Target, a betaproteobacterial protein of the HdeA/HdeB family: MRTLLLAVAACFAFHAHAADEPKKPPVTLDFRLEPGKIHEECMKLAKDQAKRFEWTSDTNIDFNVHYHKGQEAFYPFKANNRKAAKARFVADHADEYCWMWIAKKEPATVRGSIK

Starting binder, a 94-residue miniprotein: QIPVTVYQTPDGDVVLSFSVGGSIELEFDKDQLEEDSYINEDGNKIYPFEFSVNDDEYTFDIEDRDEENEYLIQVIEIRDGDEEYKDYSLEKLQ

A model of the two together, with the target as the first chain:
Amino acid sequence: MRTLLLAVAACFAFHAHAADEPKKPPVTLDFRLEPGKIHEECMKLAKDQAKRFEWTSDTNIDFNVHYHKGQEAFYPFKANNRKAAKARFVADHADEYCWMWIAKKEPATVRGSIK
Amino acid sequence: QIPVTVYQTPDGDVVLSFSVGGSIELEFDKDQLEEDSYINEDGNKIYPFEFSVNDDEYTFDIEDRDEENEYLIQVIEIRDGDEEYKDYSLEKLQ
């Protein structure tokens, strides 16, 4: 009788282990820009860390991924005058990388994610 | 030399893989490129896209050759005012 109760508890313990959790939750993009305004999402990446991003806009915008060394900015990627982009970015060095959206002459509603 | 590799995902999406100053893989989405699309002399739809990587400018055109079941992709690199061209042909999956 005591052995049966222990066996039941052991069975529940074997069903309780969980898979590893993801490193970090995605960044959700849902913002509106007035003409000429900028939105940035900045994050620290390690060397060889990857981020998948996608976004859409109802109007054409300018977009980039950049980092700084002192006062100088470096642009691994730019896509200007676009309504969408979808890509996977891999950092070649540890730095703070910024995803930047720039509204042009029209307001813009931007939706998407950085994962 | 143009530092771009072109391939398709298992789902048939066209990818431009680029590895200078970091690695970036651009995924072609025809719905997102439709507004700027046009029909060429052969009756095929062209999807143009422009971008830059580390201040080098790139233009690519994806020609959807439905009769041939293929994509023809032209990449143009502009570096220091010089243009370099490379073409890719991908048979569509299924």

The site spans target residues Tyr75 to Asp92, mostly strand, together with Arg52. The starting binder hydrogen-bonds to this backbone with two segments, residues 22 to 27 and 52 to 54. Nearby target side chains include the aromatic Phe77 and the basic Lys78, Arg82, Lys86 and Arg88. All structures and outcomes here are computed predictions, untested by experiment.

## Candidate 1: positions 21, 49 and 52

With Gly21Pro, Phe49Tyr and Ser52Glu, the binder is predicted to bind better. Glu52 keeps serine's backbone hydrogen bond to target Lys78 and adds packing and a salt bridge with that lysine. Pro21 rests against target Asp92, which glycine only grazed, while Tyr49 inherits the contact with target Arg82. Any of these could contribute, and all are retained in the current lead.

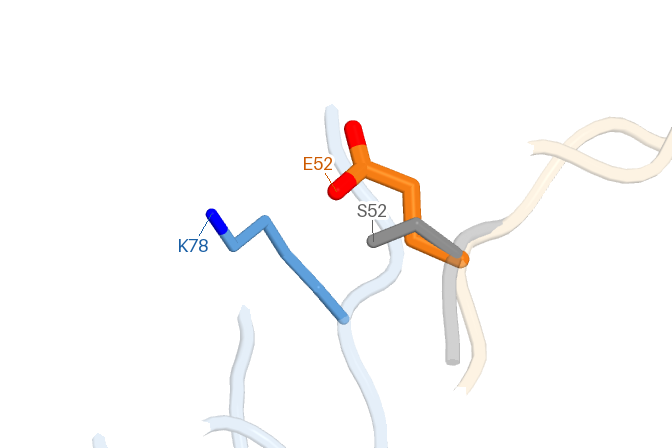
Ser52Glu beside target Lys78, with the old side chain gray, the new one orange and the target blue. Throughout, dashed lines are the polar contacts of just the one model drawn; the text counts only contacts that most of the models share.

## Candidate 2: positions 22, 36, 45 and 48

Gly22Asn, Asp36Glu, Lys45Tyr and Pro48Thr together improve predicted binding. Where glycine made little contact, Asn22 nestles against target Pro76, Phe89 and Asp92, hydrogen-bonding to Tyr97 and the Asp92 backbone. This probably outweighs the loss of salt bridges from binder positions 35 and 36, since Tyr45 and Thr48 make little or no contact. All four are carried forward.

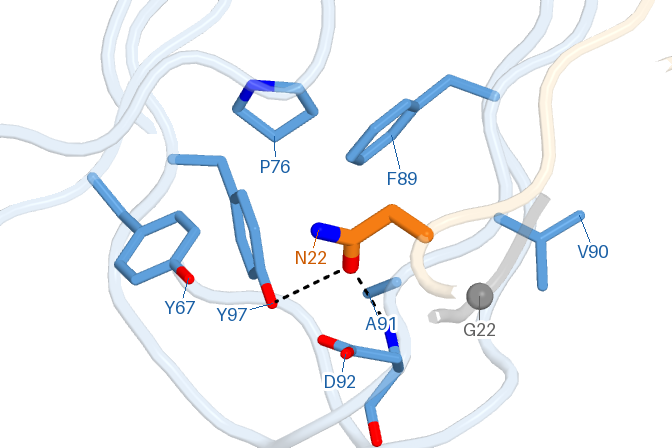
Gly22Asn among target residues including Pro76, Phe89, Asp92 and Tyr97.

## Candidate 3: positions 25, 27, 50 and 51

The combination of Glu25Ser, Glu27Tyr, Glu50Arg and Phe51Leu is predicted to bind worse. Ser25 and Tyr27 preserve the strand pairing, and Leu51 still meets target Phe77, but Tyr27 forfeits a salt bridge to target Arg52. Removing three acids and adding an arginine plausibly suits this basic surface poorly. The current lead stays.

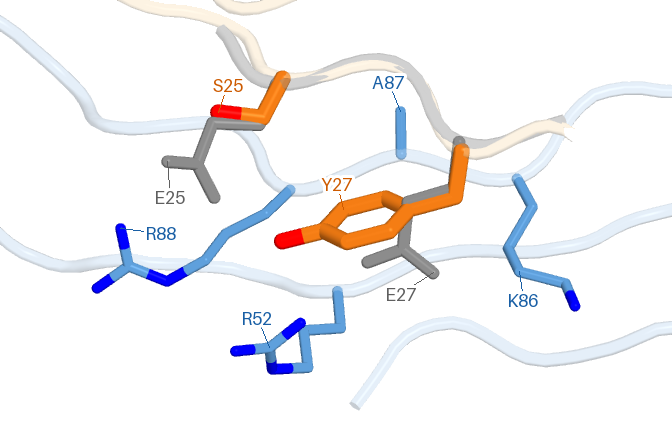
Glu27Tyr and Glu25Ser opposite target Arg52, Lys86, Ala87 and Arg88.

## Candidate 4: positions 36 and 51

Glu36Arg with Phe51Tyr is predicted to be damaging. Glu36 had no steady contact, whereas Arg36 brings a positive charge against target Arg82. Tyr51 reaches target Ala79 as well as Phe77, but binder Tyr49 loses a hydrogen bond to the target's Ala84 backbone. Repulsion or the extra hydroxyl could be responsible, and neither mutation is kept.

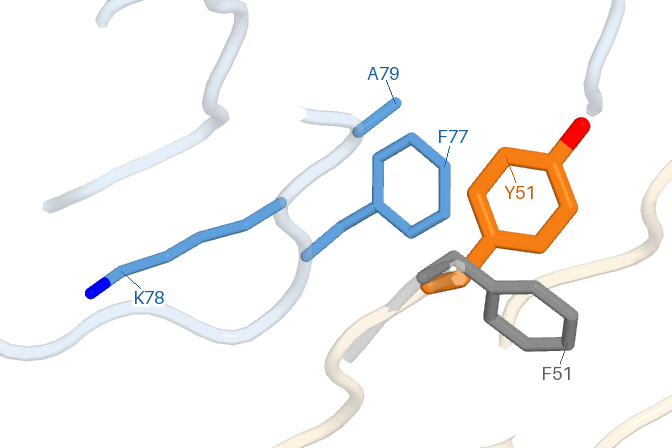
Phe51Tyr near target Phe77, Lys78 and Ala79.

## Candidate 5: positions 25, 52 and 54

Predicted binding is much weaker with Glu25Arg, Glu52Asp and Asn54His, and the set is dropped. Asp52 holds target Lys78 through both backbone and charge, making it an unlikely cause. Arg25, however, loses the backbone hydrogen bond to target Arg88, and His54 keeps the one to target Pro76 but not Tyr75. The pairing appears to fray in both segments.

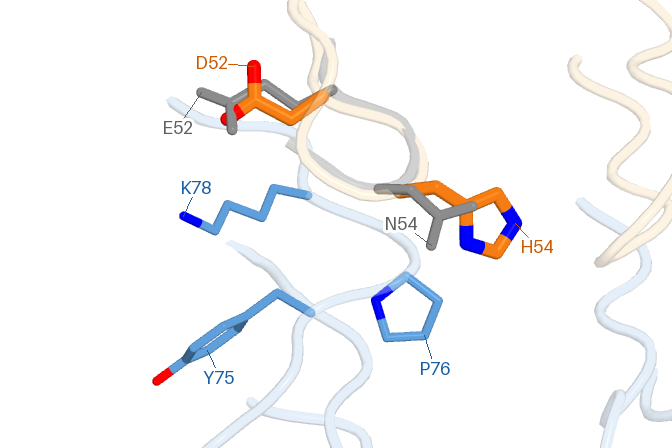
Glu52Asp and Asn54His alongside target Tyr75, Pro76 and Lys78.

## Candidate 6: positions 21, 26 and 49

Pro21Gln, Leu26Ile and Tyr49Phe give what is expected to be a weaker binder. Phe49 still lies against target Ala79 and Arg82, but without the hydroxyl it loses the bond to the Ala84 backbone. Gln21 withdraws from target Asp92, and neighboring Asn22 loses two hydrogen bonds. Ile26 preserves the contact with target Phe77, so the other two mutations are likelier causes. The current lead stands.

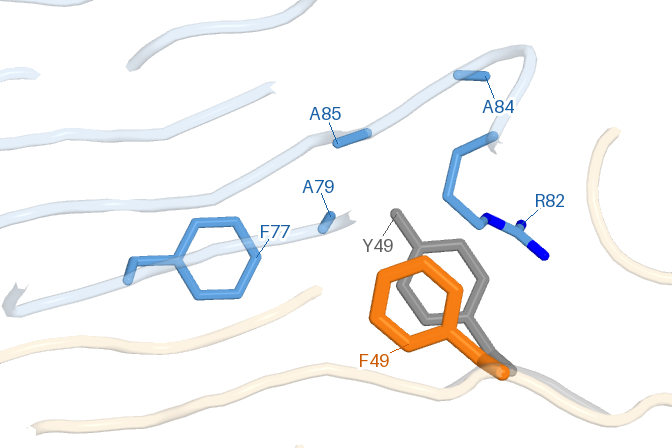
Tyr49Phe amid target Phe77, Ala79, Arg82, Ala84 and Ala85.

## Candidate 7: positions 23 and 51

Ser23Pro and Phe51Val are jointly predicted to be advantageous. Pro23 retains the backbone hydrogen bond with target Val90, which proline can accept through its carbonyl, and adds nonpolar contact with that valine. Val51 still touches target Phe77, and binder Ile24 now reaches target Phe89. A stiffer loop or valine's preference for strands could explain the gain. This becomes the current lead.

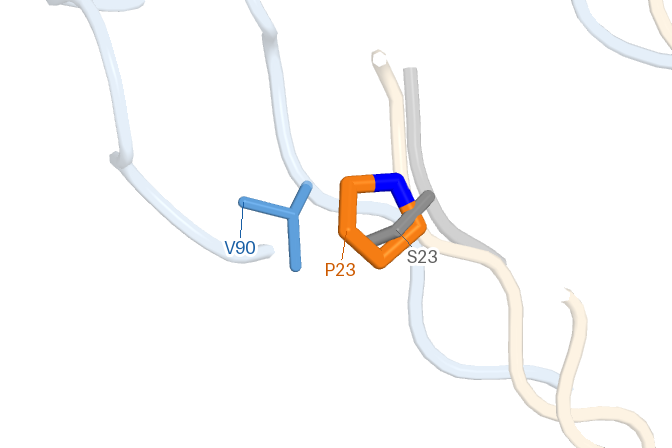
Ser23Pro next to target Val90.

## Candidate 8: positions 54 and 79

Asn54Gly with Arg79Tyr sharply reduces predicted binding and is set aside. Binder position 79 has no steady target contact before or after. Gly54, like histidine earlier, keeps the backbone bond to target Pro76 and loses the one to Tyr75. Asparagine may hold this loop in a shape that offers both.

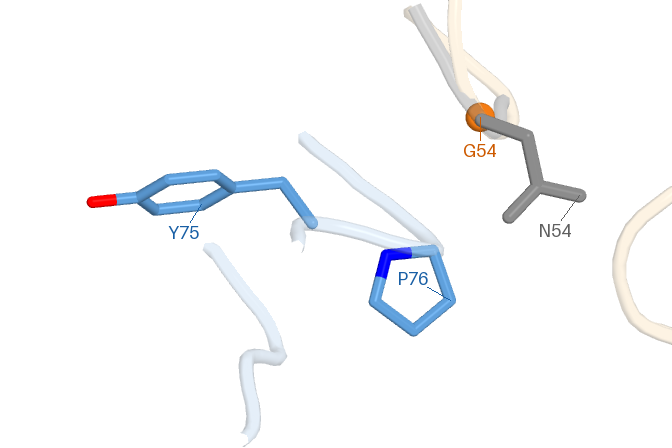
Asn54Gly beside target Tyr75 and Pro76.

## Candidate 9: positions 24 and 27

Ile24Val and Glu27Ala leave predicted binding essentially unchanged. The shorter Val24 touches target Phe77 but no longer Phe89. Ala27 keeps its backbone pairing with target Lys86, whose salt bridge passes from Glu27 to binder Asp13. That handover may explain why the acid is dispensable here. The current lead is retained.

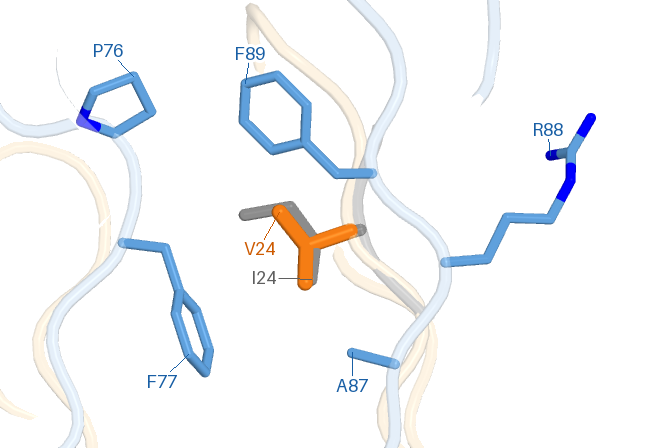
Ile24Val with target Phe77, Phe89 and their neighbors.

## Candidate 10: positions 49 and 52

Tyr49Trp and Glu52Tyr are predicted to be tolerated, without displacing the current lead. Trp49 gives up the hydrogen bond to target Ala84 but spreads across Phe77, Ala79, Arg82 and Ala85. Tyr52 keeps backbone pairing and packing with target Lys78, minus the salt bridge. Broader packing may offset the lost polar contacts.

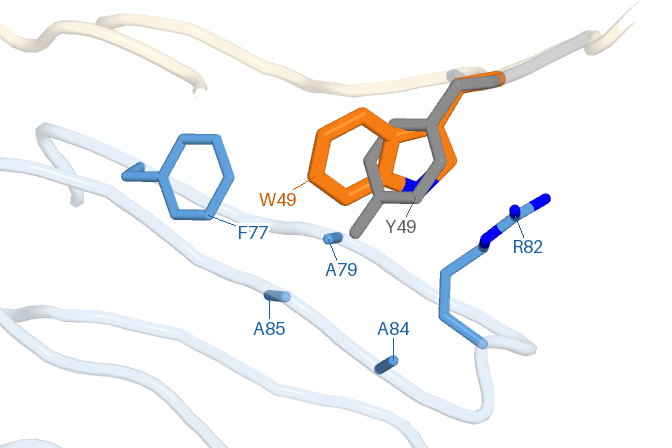
Tyr49Trp with target Phe77, Ala79, Arg82, Ala84 and Ala85.

## Candidate 11: positions 24 and 48

With Ile24Glu and Thr48Glu, the design is predicted to bind far worse. Glu48 preserves threonine's backbone bond to target Arg82. Glu24 abandons target Phe77 and Phe89 to pair with Arg88 through backbone and charge, and binder Pro23 loses its hold on target Val90. The new salt bridge seems poor compensation for a lost hydrophobic anchor and a displaced loop. Both are discarded.

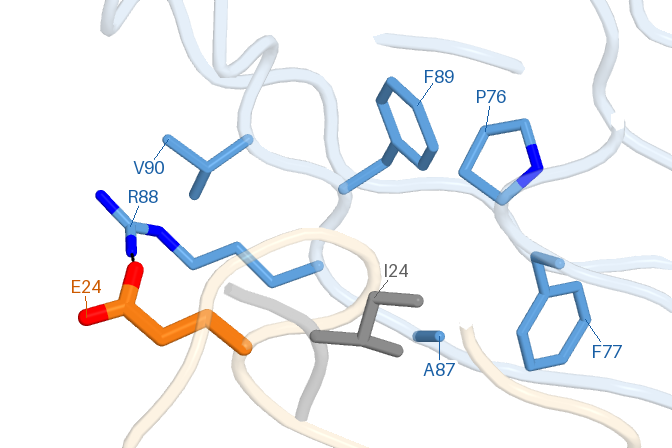
Ile24Glu near target Phe77, Arg88, Phe89 and Val90.

## Candidate 12: positions 25 and 52

Glu25Met plus Glu52Lys is predicted to be severely damaging, and neither is kept. The binder can no longer be placed reliably, so its new contacts are unknown. The two glutamates had paired with target Arg88 and Lys78. Losing both acids and setting a lysine opposite Lys78 would plausibly create repulsion.

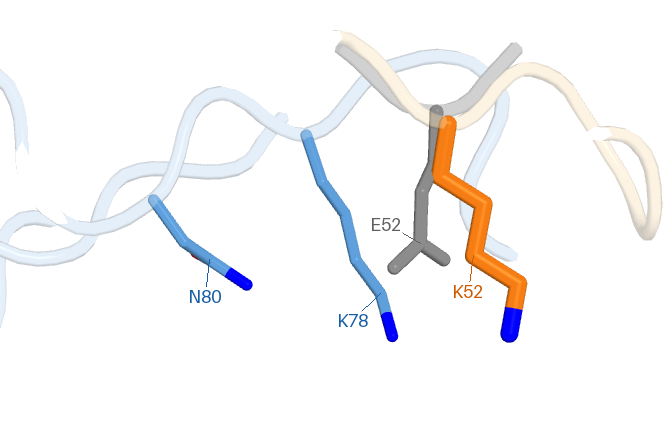
Glu52Lys, overlaid on the earlier design's pose, with target Lys78 and Asn80.

## Candidate 13: positions 27, 47 and 48

Predicted binding is greatly reduced by Glu27Lys, Tyr47Arg and Thr48Met. Lys27 still pairs with the backbone of target Lys86, but like charges now meet where there was a salt bridge. Arg47 and Met48 both lose their predecessors' hydrogen bonds to target Arg82. Added positive charge probably compounds these losses, and the current lead holds.

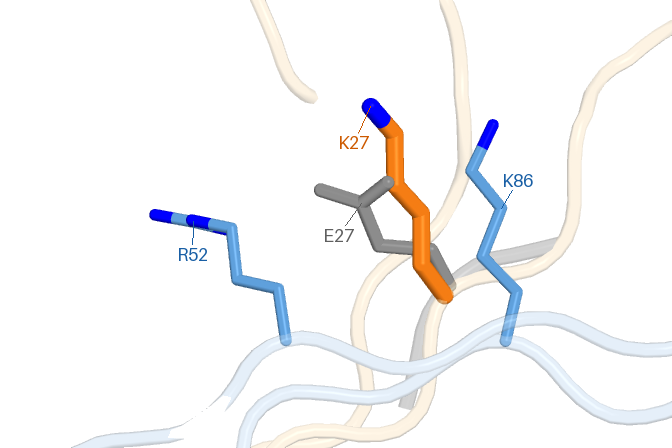
Glu27Lys near target Arg52 and Lys86.

## Candidate 14: positions 24, 27 and 32

Ile24Thr, Glu27Pro and Gln32Ser yield what is expected to be a far weaker binder, with no dependable placement on the target. Threonine would bring a hydroxyl to the contact with target Phe77 and Phe89. Proline lacks an amide hydrogen and could disrupt strand pairing with target Lys86. Either seems a likelier cause than replacing Gln32, which only brushed target Ala84. None is adopted.

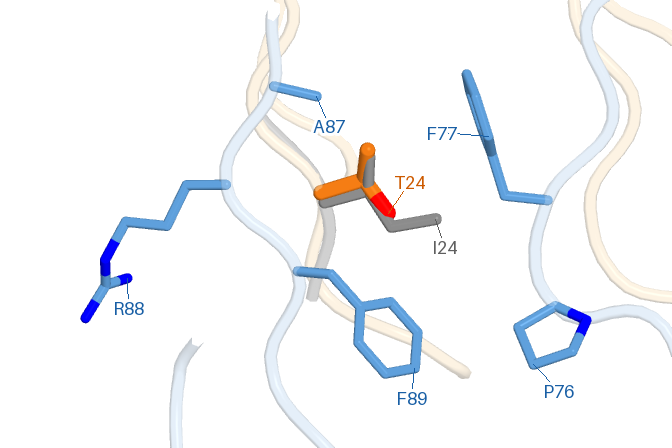
Ile24Thr, superposed on the earlier design's pose, with target Phe77, Phe89 and nearby residues.

## Candidate 15: positions 22, 47, 52 and 79

Predicted binding stays about level with Asn22Ser, Tyr47Ala, Glu52Ser and Arg79Phe, so the current lead remains. Ser22 fills asparagine's niche and hydrogen-bonds to target Asp92, perhaps balancing losses elsewhere: Ser52 has no salt bridge to target Lys78, and binder residues 47 to 49 lose their hydrogen bonds to target Arg82 and Ala84. Phe79 stays off the interface, and tolerance of an aromatic there points toward Gly54 as the problem in candidate 8.

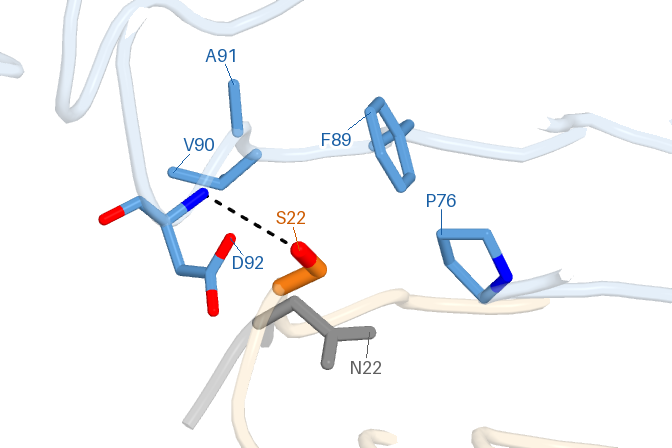
Asn22Ser with target Pro76, Phe89 and Asp92, the old binder overlaid on the new pose.

## Candidate 16: positions 13, 19 and 50

Asp13Glu, Ser19Arg and Glu50Asp are predicted to be neutral and are not carried forward. Glu13 takes over the salt bridge to target Lys86 from binder Glu27. Asp50 gains one to target Arg82, where glutamate only skimmed Ala79, and position 19 remains out of contact. Exposed salt bridges compete with water, which may explain why an extra one brings no gain.

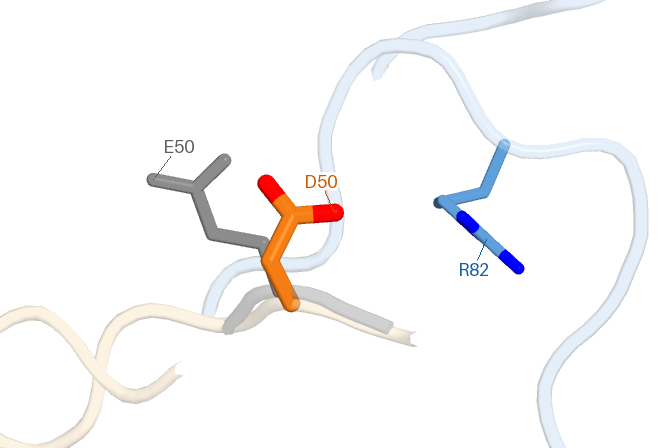
Glu50Asp beside target Arg82.

## Candidate 17: positions 21, 25, 48 and 50

Predicted binding is weaker with Pro21Arg, Glu25Leu, Thr48Val and Glu50Arg. Arg21 trades proline's packing for a salt bridge to target Asp92, and Leu25 maintains the backbone bond to target Arg88. However, Val48 loses its bond to target Arg82, which Arg50 now grazes. The shift toward positive charge again offers a plausible explanation, and the set is dropped.

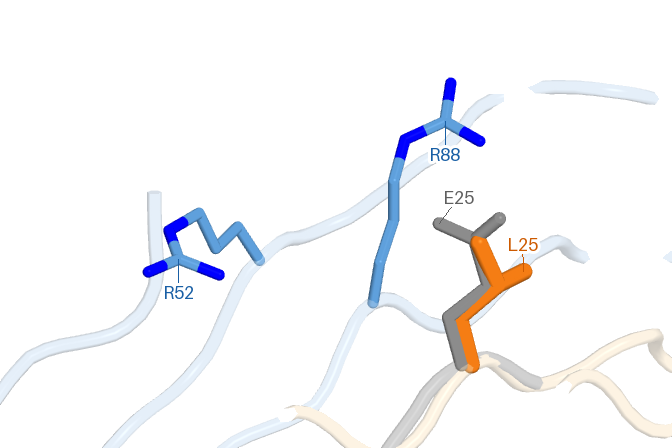
Glu25Leu with target Arg52 and Arg88.

## Candidate 18: positions 24, 32 and 47

Ile24Leu, Gln32Leu and Tyr47Phe are predicted to bind worse than the current lead. Leu24 still meets target Phe77 and Phe89, while Leu32 loses a marginal contact with target Ala84. Phe47 loses the hydrogen bond to target Arg82, but so did alanine in a tolerated combination. The contacts do not settle the cause, although leucine may suit the strand less well than isoleucine or valine.

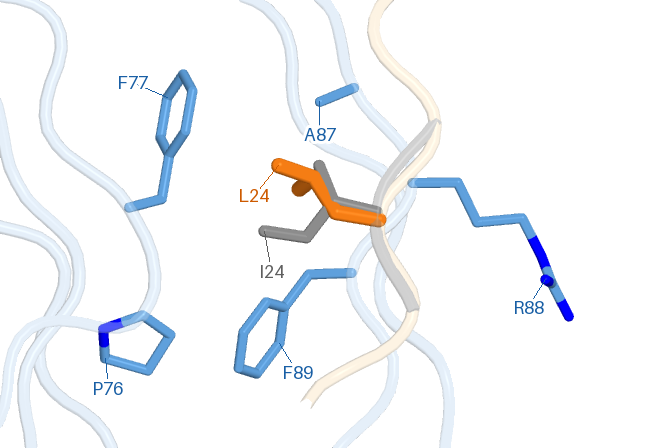
Ile24Leu with target Phe77, Phe89 and adjacent residues.

## The final design

Candidate 7 is the best overall, predicted to bind far better than the start through a confidently modelled interface. It carries Gly21Pro, Gly22Asn, Ser23Pro, Asp36Glu, Lys45Tyr, Pro48Thr, Phe49Tyr, Phe51Val and Ser52Glu.

Final sequence: QIPVTVYQTPDGDVVLSFSVPNPIELEFDKDQLEEESYINEDGNYIYTYEVEVNDDEYTFDIEDRDEENEYLIQVIEIRDGDEEYKDYSLEKLQ

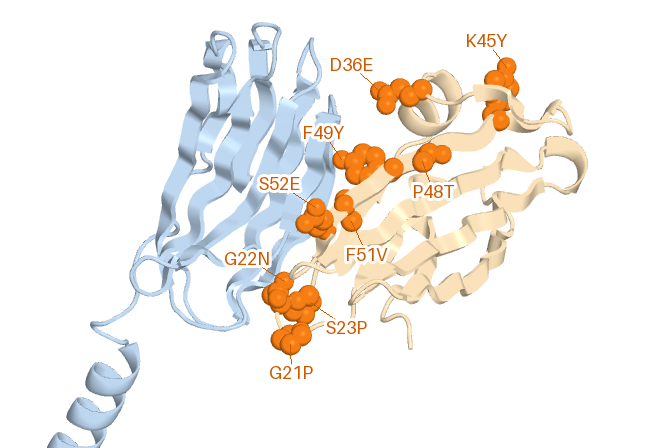
The final complex, target pale blue and binder pale orange, with side chains that differ from the start as orange spheres.

## What this target wants

Because mutations came in groups, individual preferences are inferences. The predictions favor intact backbone pairing along both sides of the site: binder positions 23, 25 and 27 with target Val90, Arg88 and Lys86, and positions 52 and 54 with target Lys78, Pro76 and Tyr75. Asparagine is preferred at 54.

Between these edges, the predictions favor nonpolar cover for target Phe77, with isoleucine or valine at binder position 24, leucine at 26 and valine at 51. Tyrosine or tryptophan at 49 lies against target Arg82, supported by hydrogen bonds from binder Tyr47 and Thr48. Near target Val90 and Asp92, the favored binder loop has prolines at 21 and 23 around a small polar residue, asparagine or serine.

The predictions also favor an acidic binder face. Individual salt bridges from positions 27 and 52 appear expendable, but every candidate that replaced Glu25 is predicted to bind worse. The features to avoid are positive charges facing target Lys78, Arg82, Lys86 or Arg88, a polar side chain at binder position 24, and proline within the paired strand at 27.